Researcher: The target is an RsmF rRNA methyltransferase first C-terminal domain-containing protein from Lactobacillaceae: EQLELWQAFSQELVGTDLFASADLKLVGDYLYYSPKTWPRLANLRYLRPGLLLGVFKKKRFEPSYTLALALKPSQVKRVLAVSESEWENYVKGNVLTTVSSQKNGWYLLTCQQKGFAFGKKVNQQIKNFFPKALRFY

The starting binder is a nanobody: QVQLVESGGGLVQAGGSLRLSCGASGTIIILFHMGWYRQASGKQRELVASIFINGLSIYADSVKGRFTISRDNAKNTVYLQMNSLKPEDTAVYYCKAVSLEGPESFEYWGQGTQVTVSS

This is the structural model for those sequences.
């Protein structure tokens, strides 16, 4: 059930299996990628499961901010490039307006060819999923 | 425990330059978005610049083209290069670190360093 939601999201976003199923771990509703034992760093807060990929909510998968940072744009089929002005507005928590005719759904947002977040395109809008804790305004 | 310590502040004449440093202990800054804020006497704290984990940076309009934020992950340090300083840049400058680790986020502030720009 949850595995099917992740597989559907992954197939649509990247089209290949970048994250082997044997390395996936589910902790509550949170899906992690943990390819091997993480080194334990002294005096640091350490999240044990690995790289957070996203969370299962009702009958959907919501990708995490950390997944967006882990992907290279060249690995991703659904990418929307935004201007520096749009980047600044998005990380402040604003919804963006887009003229793209691409399908609705999740996109890796890029600025200066660097992935910085996921956004969900709904018609002419990109809904904002940038974490509130990371907003610098 | 995570601690951020700013240094490099001081008195400088208008048109001059300063480089602020924010050294971190108790963590590795590669896990953090880092930023500089400032607070002039009698005013609200405002964002000056931030640098995200992926290297993208944001600047306040008032400092664009004059200030540059950078990070040296090997030295666990974030810098703010301030050029063409103006009296209006006089403030206490604070370093901020924010990370999102799984479902939780963590925010840390330094104690601040005074920058005074004389005319």
């Amino acid at each position: 059930e949850q595995l099917e939601l992740w597989q559907a999201f992954s197939q649509e976003l990247v089209g290949t299996d970048l994250f082997a199923s044997a390395d996936l771990k589910l902790v509550g509703d949170y899906l992690y990628y943990s390819p091997k034992t993480w080194p334990r760093l002294a005096n640091l807060r350490y999240l044990r499961p690995g790289l957070l990929l996203g969370v299962f909510k009702k009958k959907r998968f919501e990708p995490s901010y950390t997944l967006a940072l882990a992907l290279k744009p060249s690995q991703v089929k659904r990418v929307l490039a935004v201007s520096e002005s749009e980047w600044e507005n998005y990380v402040k928590g604003n919804v963006l307006t887009t003229v793209s005719s691409q399908k609705n759904g999740w996109y890796l947002l890029t600025c200066q060819q660097k992935g910085f977040a996921f956004g969900k395109k709904v018609n002419q809008q990109i809904k904002n999923f940038f974490p509130k804790a990371l907003r610098f305004y | 425990q995570v601690q951020l310590v700013e240094s490099g502040g001081g008195l400088v004449q208008a048109g001059g330059s300063l480089r602020l440093s924010c050294g971190a202990s108790g963590t590795i800054i590669i896990l953090f978005h880092m930023g500089w804020y400032r607070q002039a006497s009698g005013k609200q704290r405002e964002l000056v610049a931030s640098i995200f984990i992926n290297g993208l940076s944001i600047y306040a309009d008032s400092v664009k083209g004059r200030f540059t934020i950078s990070r040296d992950n090997a030295k666990n340090t974030v810098y703010l290069q301030m050029n063409s300083l103006k009296p209006e840049d006089t403030a206490v400058y604070y370093c901020k670190a924010v990370s999102l680790e799984g479902p939780e986020s963590f925010e840390y502030w330094g104690q601040g360093t005074q920058v005074t720009v004389s005319s």

Numbering sequentially along each chain, rather than by an antibody scheme, how does it sit?

Modeller: The structures and binding effects here, however plausible, are computed rather than measured. The binder's CDR2 covers a largely hydrophobic patch, with Phe52, Leu56 and Ile58 around target Trp87. Binder His33 in CDR1 and Leu100 in CDR3 both meet target Tyr65 and Leu134. Binder Leu47 and Ser50 rest against target Phe136, and binder Lys64 forms a salt bridge with target Glu88.

Researcher: Would it bind better or worse after I58W and K96V?

Modeller: Worse, by prediction. Binder Ile58 lies against target Trp87 and Glu88, while binder Lys96 has no steady partner. The mutant cannot be placed reliably. Tryptophan may be too bulky here, but either mutation could be responsible.

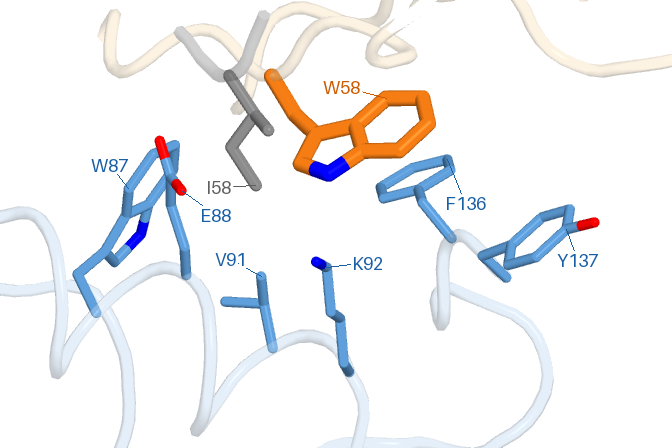
I58W near target Trp87 and Glu88, with the old side chain gray, the new one orange and target residues blue. In every panel, a dashed line is a polar contact in that particular model; the discussion ignores those that don't recur across predictions.

Researcher: Should Y108F be avoided?

Modeller: Not necessarily; it is predicted to be neutral. Binder residue 108 makes no lasting target contact with or without its hydroxyl. The starting design remains the current lead.

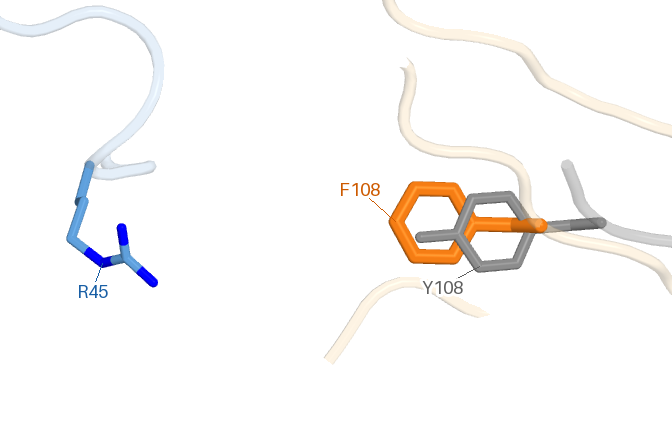
Y108F, shown with target Arg45.

Researcher: Imagine the current lead with only G102I and F106D changed. How would its affinity compare?

Modeller: Lower affinity is expected. Binder Gly102 grazes target Tyr32, Leu47 and Leu52, whereas isoleucine finds no steady contact. Binder residue 106 has none in either form, and binder Leu56 loses target Lys114. Replacing a flexible glycine or an aromatic ring might reshape CDR3, though the contacts don't settle that.

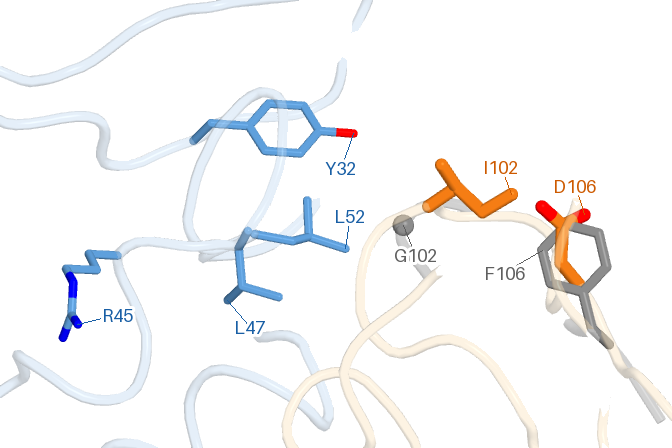
G102I and F106D, with target Tyr32, Arg45, Leu47 and Leu52.

Researcher: Is the mutant with I58R and S105K a stronger binder?

Modeller: No, it is predicted to be weaker. In the current lead, Ile58 meets target Trp87 and Glu88, and binder Ser105 brushes target Ala133; the mutant has no dependable pose. Arginine might seem a partner for Glu88, but compact hydrophobic packing may matter more. The lysine could also contribute.

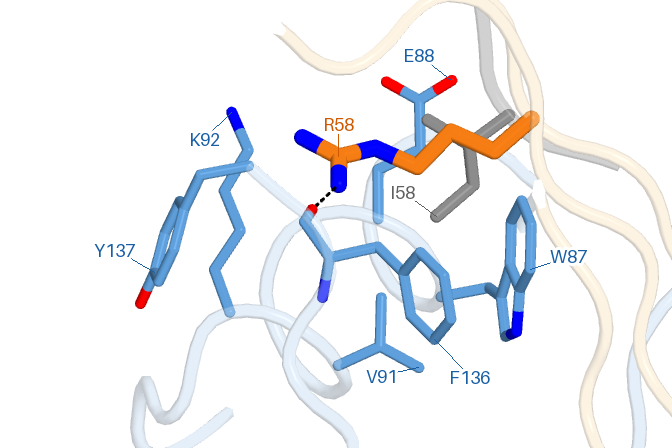
I58R, with target Trp87, Glu88 and Val91.

Researcher: Do I28T and E101R weaken or strengthen the association?

Modeller: They strengthen it in the prediction, and this mutant becomes the current lead. Binder residue 101 moves from target Leu47 to target Tyr46, whose aromatic ring may suit arginine's flat, positive end. Binder Thr28 just reaches target Asn43, where isoleucine had no steady contact, and binder Asn54 gains a backbone hydrogen bond with target Lys114. Neither mutation can be credited alone.

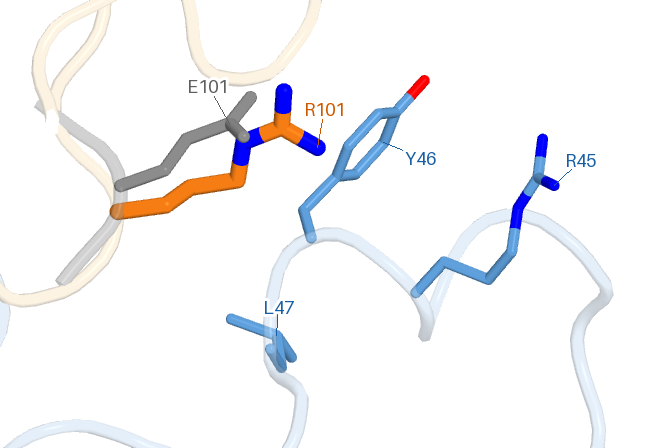
E101R, with target Arg45, Tyr46 and Leu47.

Researcher: Would binding be better or worse after P103A and S105V?

Modeller: Neither; it is expected to be similar. The binder gives up Pro103's packing against target Tyr30, while its Val105 settles against target Ala133, which serine only brushed. Loss and gain may cancel, and neither mutation is kept.

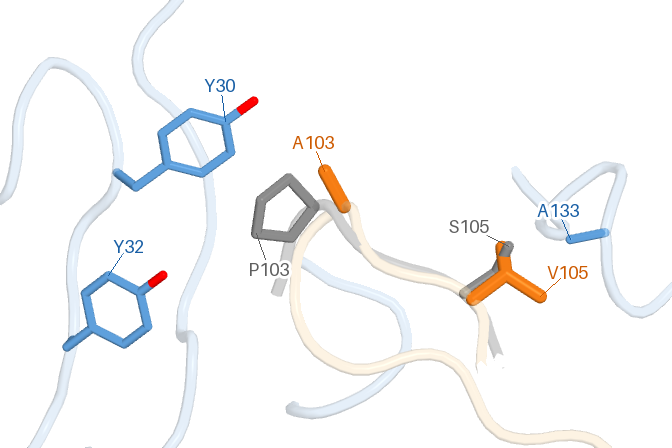
P103A and S105V, with target Tyr30, Tyr32 and Ala133.

Researcher: Should the pair L56V and R101L be avoided?

Modeller: Yes, predicted binding drops sharply. Binder Leu56 nestles among target Trp87, Cys111, Gln112, Lys114 and Phe116, and binder Arg101 lies against target Tyr46. The mutant's placement is uncertain. Valine may be too short to fill leucine's site, and losing the arginine may add to the cost.

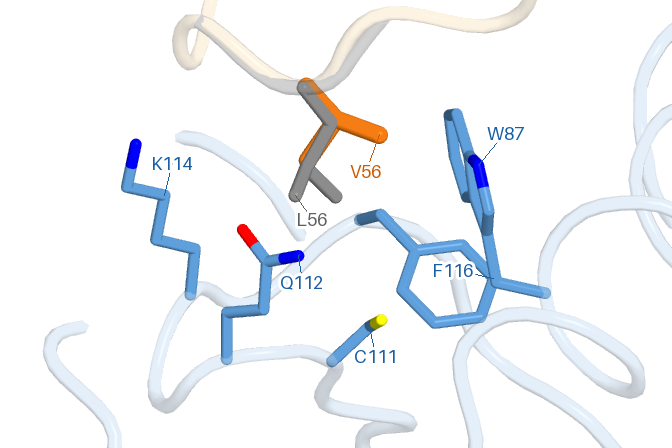
L56V laid onto the earlier design's pose, with target Trp87, Cys111, Gln112, Lys114 and Phe116.

Researcher: Suppose a mutant differs from the current lead only by H33T and F52Y. How would its affinity compare?

Modeller: Its predicted affinity is much higher, making it the current lead. Binder Tyr52 keeps phenylalanine's packing with target Trp87, Val91 and Phe130, though not Phe136, and adds a hydrogen bond to the backbone of target Leu134. Binder Thr33 retains target Phe136 but gives up histidine's contacts with target Tyr65 and Leu134, including the hydrogen bond to Tyr65. A hydroxyl anchoring an already well-packed ring is a plausible explanation, but the mutations arrive together.

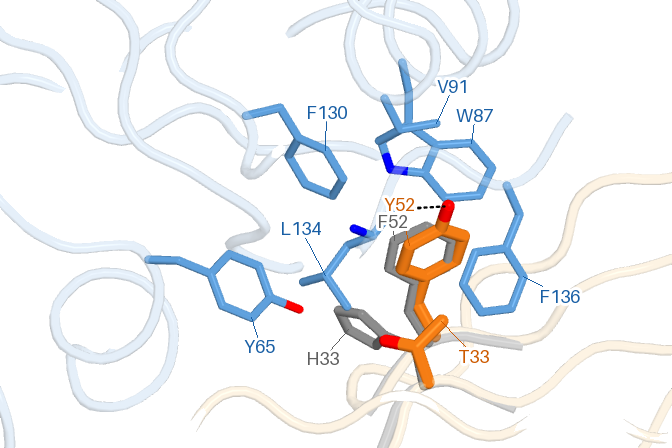
F52Y and H33T, with target Tyr65, Trp87, Phe130, Leu134 and Phe136.

Researcher: Do S57R and L100R make a stronger binder?

Modeller: No, it is modelled to bind about as well, and they aren't kept. Binder Arg100 meets target Tyr65, Pro131 and Leu134 as leucine does, perhaps through its hydrocarbon stem. Binder residue 57 still only skims target Trp87, and binder Tyr52 loses target Val91.

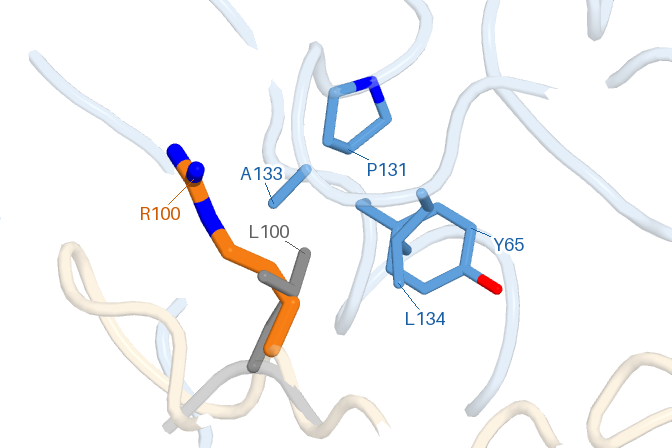
L100R, with target Tyr65, Pro131 and Leu134.

Researcher: Do T33L and S57F weaken or strengthen the association?

Modeller: They are predicted to weaken it. Binder residue 33 shifts from target Phe136 to Leu134, while binder Phe57 hardly engages target Trp87, just like serine. The binder's Leu31 gains target Tyr46, but its Ser50 and Tyr52 lose target Phe136 and Val91, respectively. Disturbed packing around Phe136 may be the cost.

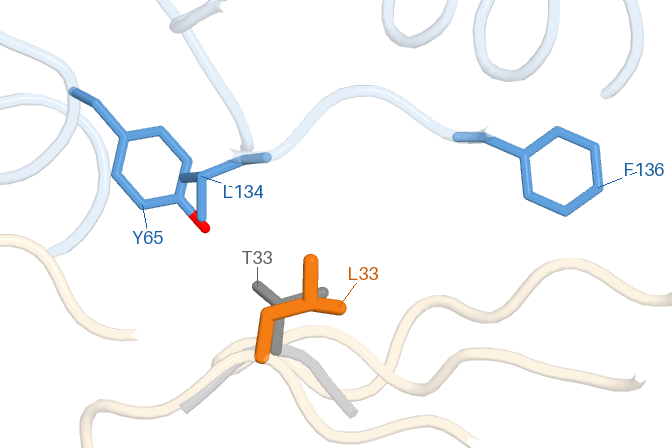
T33L, with target Tyr65, Leu134 and Phe136.

Researcher: Would the binder do better or worse after Y52L?

Modeller: Far worse, the prediction says. The binder loses Tyr52's packing and its hydrogen bond to target Leu134, and leucine only grazes target Tyr65, Trp87 and Phe116. This lone mutation points to the tyrosine as an anchor.

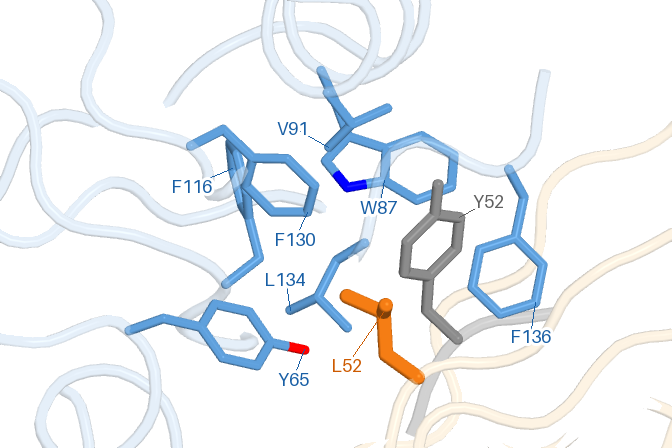
Y52L, with target Tyr65, Trp87, Phe116 and Leu134.

Researcher: Should S50P be avoided?

Modeller: Yes, computed binding drops. Binder Pro50 keeps target Phe136 and adds Tyr137, but binder Tyr52 loses its hydrogen bond to target Leu134, and binder Leu56 loses target Lys114. Proline constrains the backbone and lacks an amide hydrogen, so it may distort CDR2.

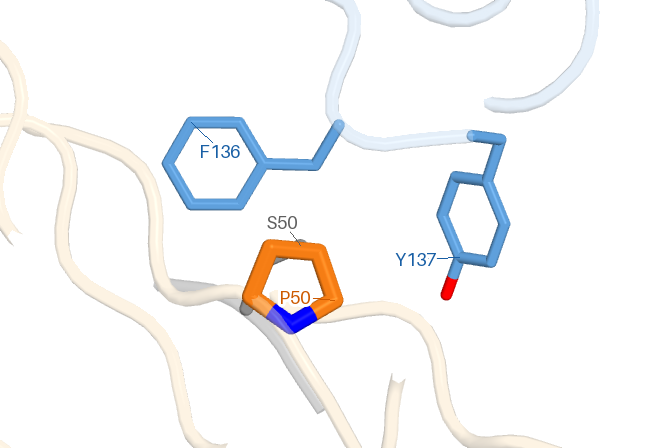
S50P, with target Phe136 and Tyr137.

Researcher: Picture the current lead with just Y52R. How would its affinity compare?

Modeller: It is expected to be lower. Binder Arg52 still hydrogen-bonds to the backbone of target Leu134 but lacks tyrosine's packing with target Trp87, Val91 and Phe130. The bond alone appears insufficient in this hydrophobic site.

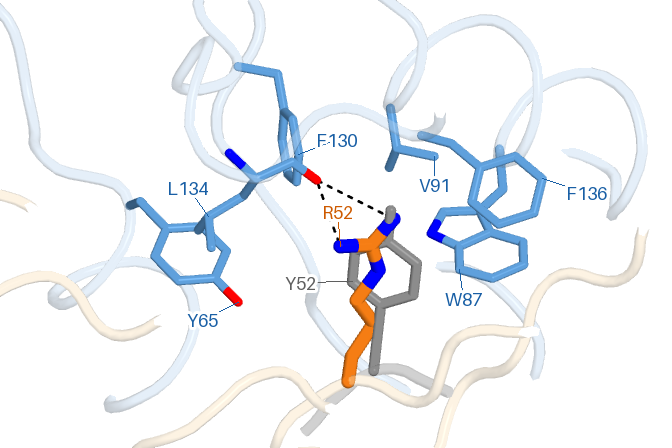
Y52R, with target Trp87, Val91, Phe130 and Leu134.

Researcher: Is the Y52V mutant a stronger binder?

Modeller: No, it is modelled as weaker. Of tyrosine's partners, binder Val52 keeps only target Trp87, and its side chain cannot hydrogen-bond. Hydrophobicity alone seems insufficient too. The contacts don't fully explain why leucine fares worse still.

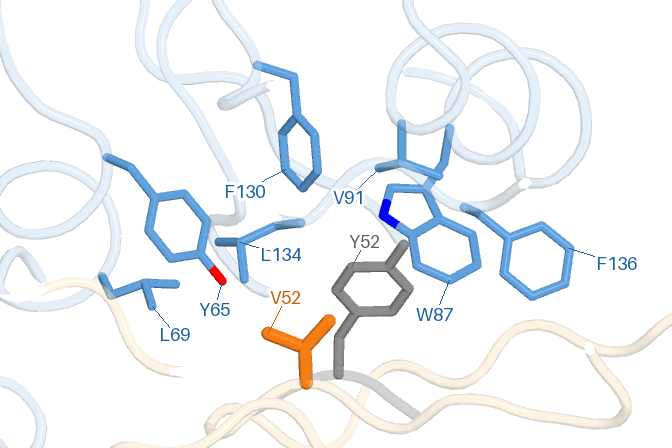
Y52V, with target Trp87, Val91, Phe130 and Leu134.

Researcher: Do M34A and I58L weaken or strengthen the association?

Modeller: Neither, by prediction, so the current lead stands. Binder Leu58 preserves isoleucine's contacts with target Trp87 and Glu88, and binder residue 34 remains at the fringe of target Phe136. Binder Phe32 gains target Leu44, Tyr65 and Thr66, while binder Leu100 loses target Pro131. A similarly sized hydrophobic residue seems acceptable at 58.

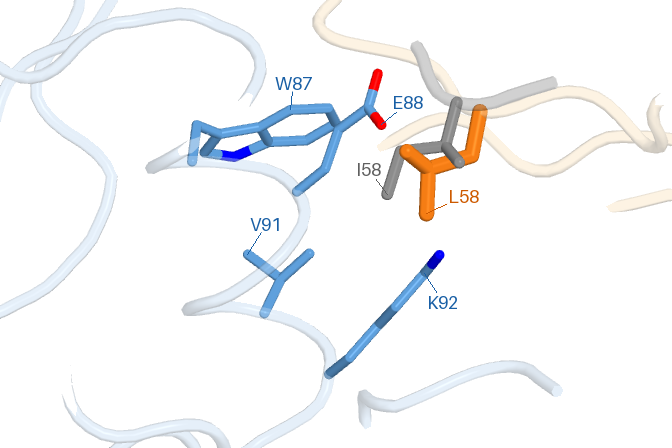
I58L, with target Trp87, Glu88, Val91 and Lys92.

Researcher: Would binding be better or worse after S57T?

Modeller: Better, as modelled, and the mutation is kept. Where serine only skims target Trp87, binder Thr57 makes a backbone hydrogen bond with it. Binder Tyr52 gains a hydrogen bond to the backbone of target Phe136, and binder Ile58 takes over its contact with target Val91. Threonine's branched side chain may steady the local backbone.

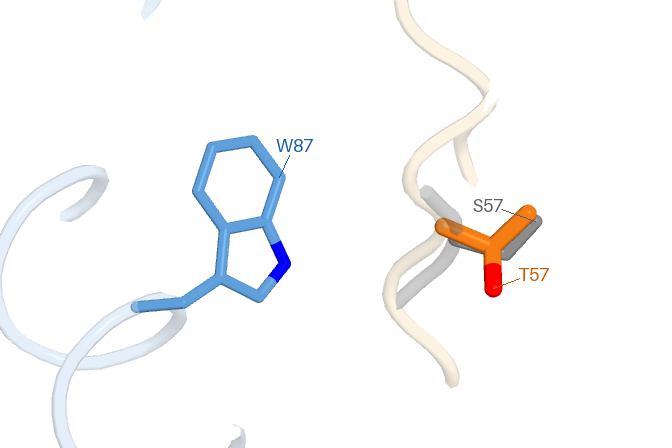
S57T, with target Trp87.

Researcher: Which design comes out best overall?

Modeller: The one carrying I28T, H33T, F52Y, S57T and E101R, predicted to bind far better than the start, with a confidently modelled interface: QVQLVESGGGLVQAGGSLRLSCGASGTTIILFTMGWYRQASGKQRELVASIYINGLTIYADSVKGRFTISRDNAKNTVYLQMNSLKPEDTAVYYCKAVSLRGPESFEYWGQGTQVTVSS

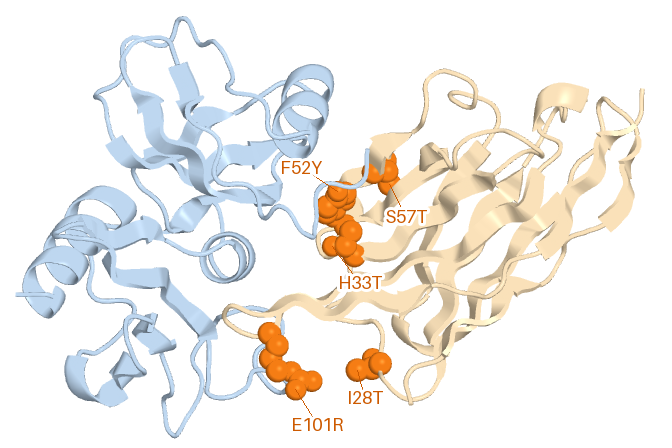
The whole final complex, with the target pale blue, the binder pale orange and side chains that differ from the start as orange spheres.

Researcher: What does this target want from a binder?

Modeller: The predictions favor a CDR2 fitted closely around target Trp87. The clearest preference is tyrosine at binder position 52, combining aromatic packing with hydrogen bonds to the target backbone at Leu134 and Phe136. Threonine at binder position 57 also helps on its own.

Less certainly, since the evidence comes from paired mutations, they favor a binder with leucine at 56, isoleucine or leucine at 58, threonine at 33 and arginine at 101, although that arginine's packing with target Tyr46 does not persist in the final model. At binder position 100, either leucine or arginine can cover target Tyr65, Pro131 and Leu134.

They argue against leucine, valine or arginine at binder position 52 and proline at 50. More tentatively, they disfavor tryptophan or arginine at 58, a shorter side chain at 56, and the pairs T33L with S57F and G102I with F106D.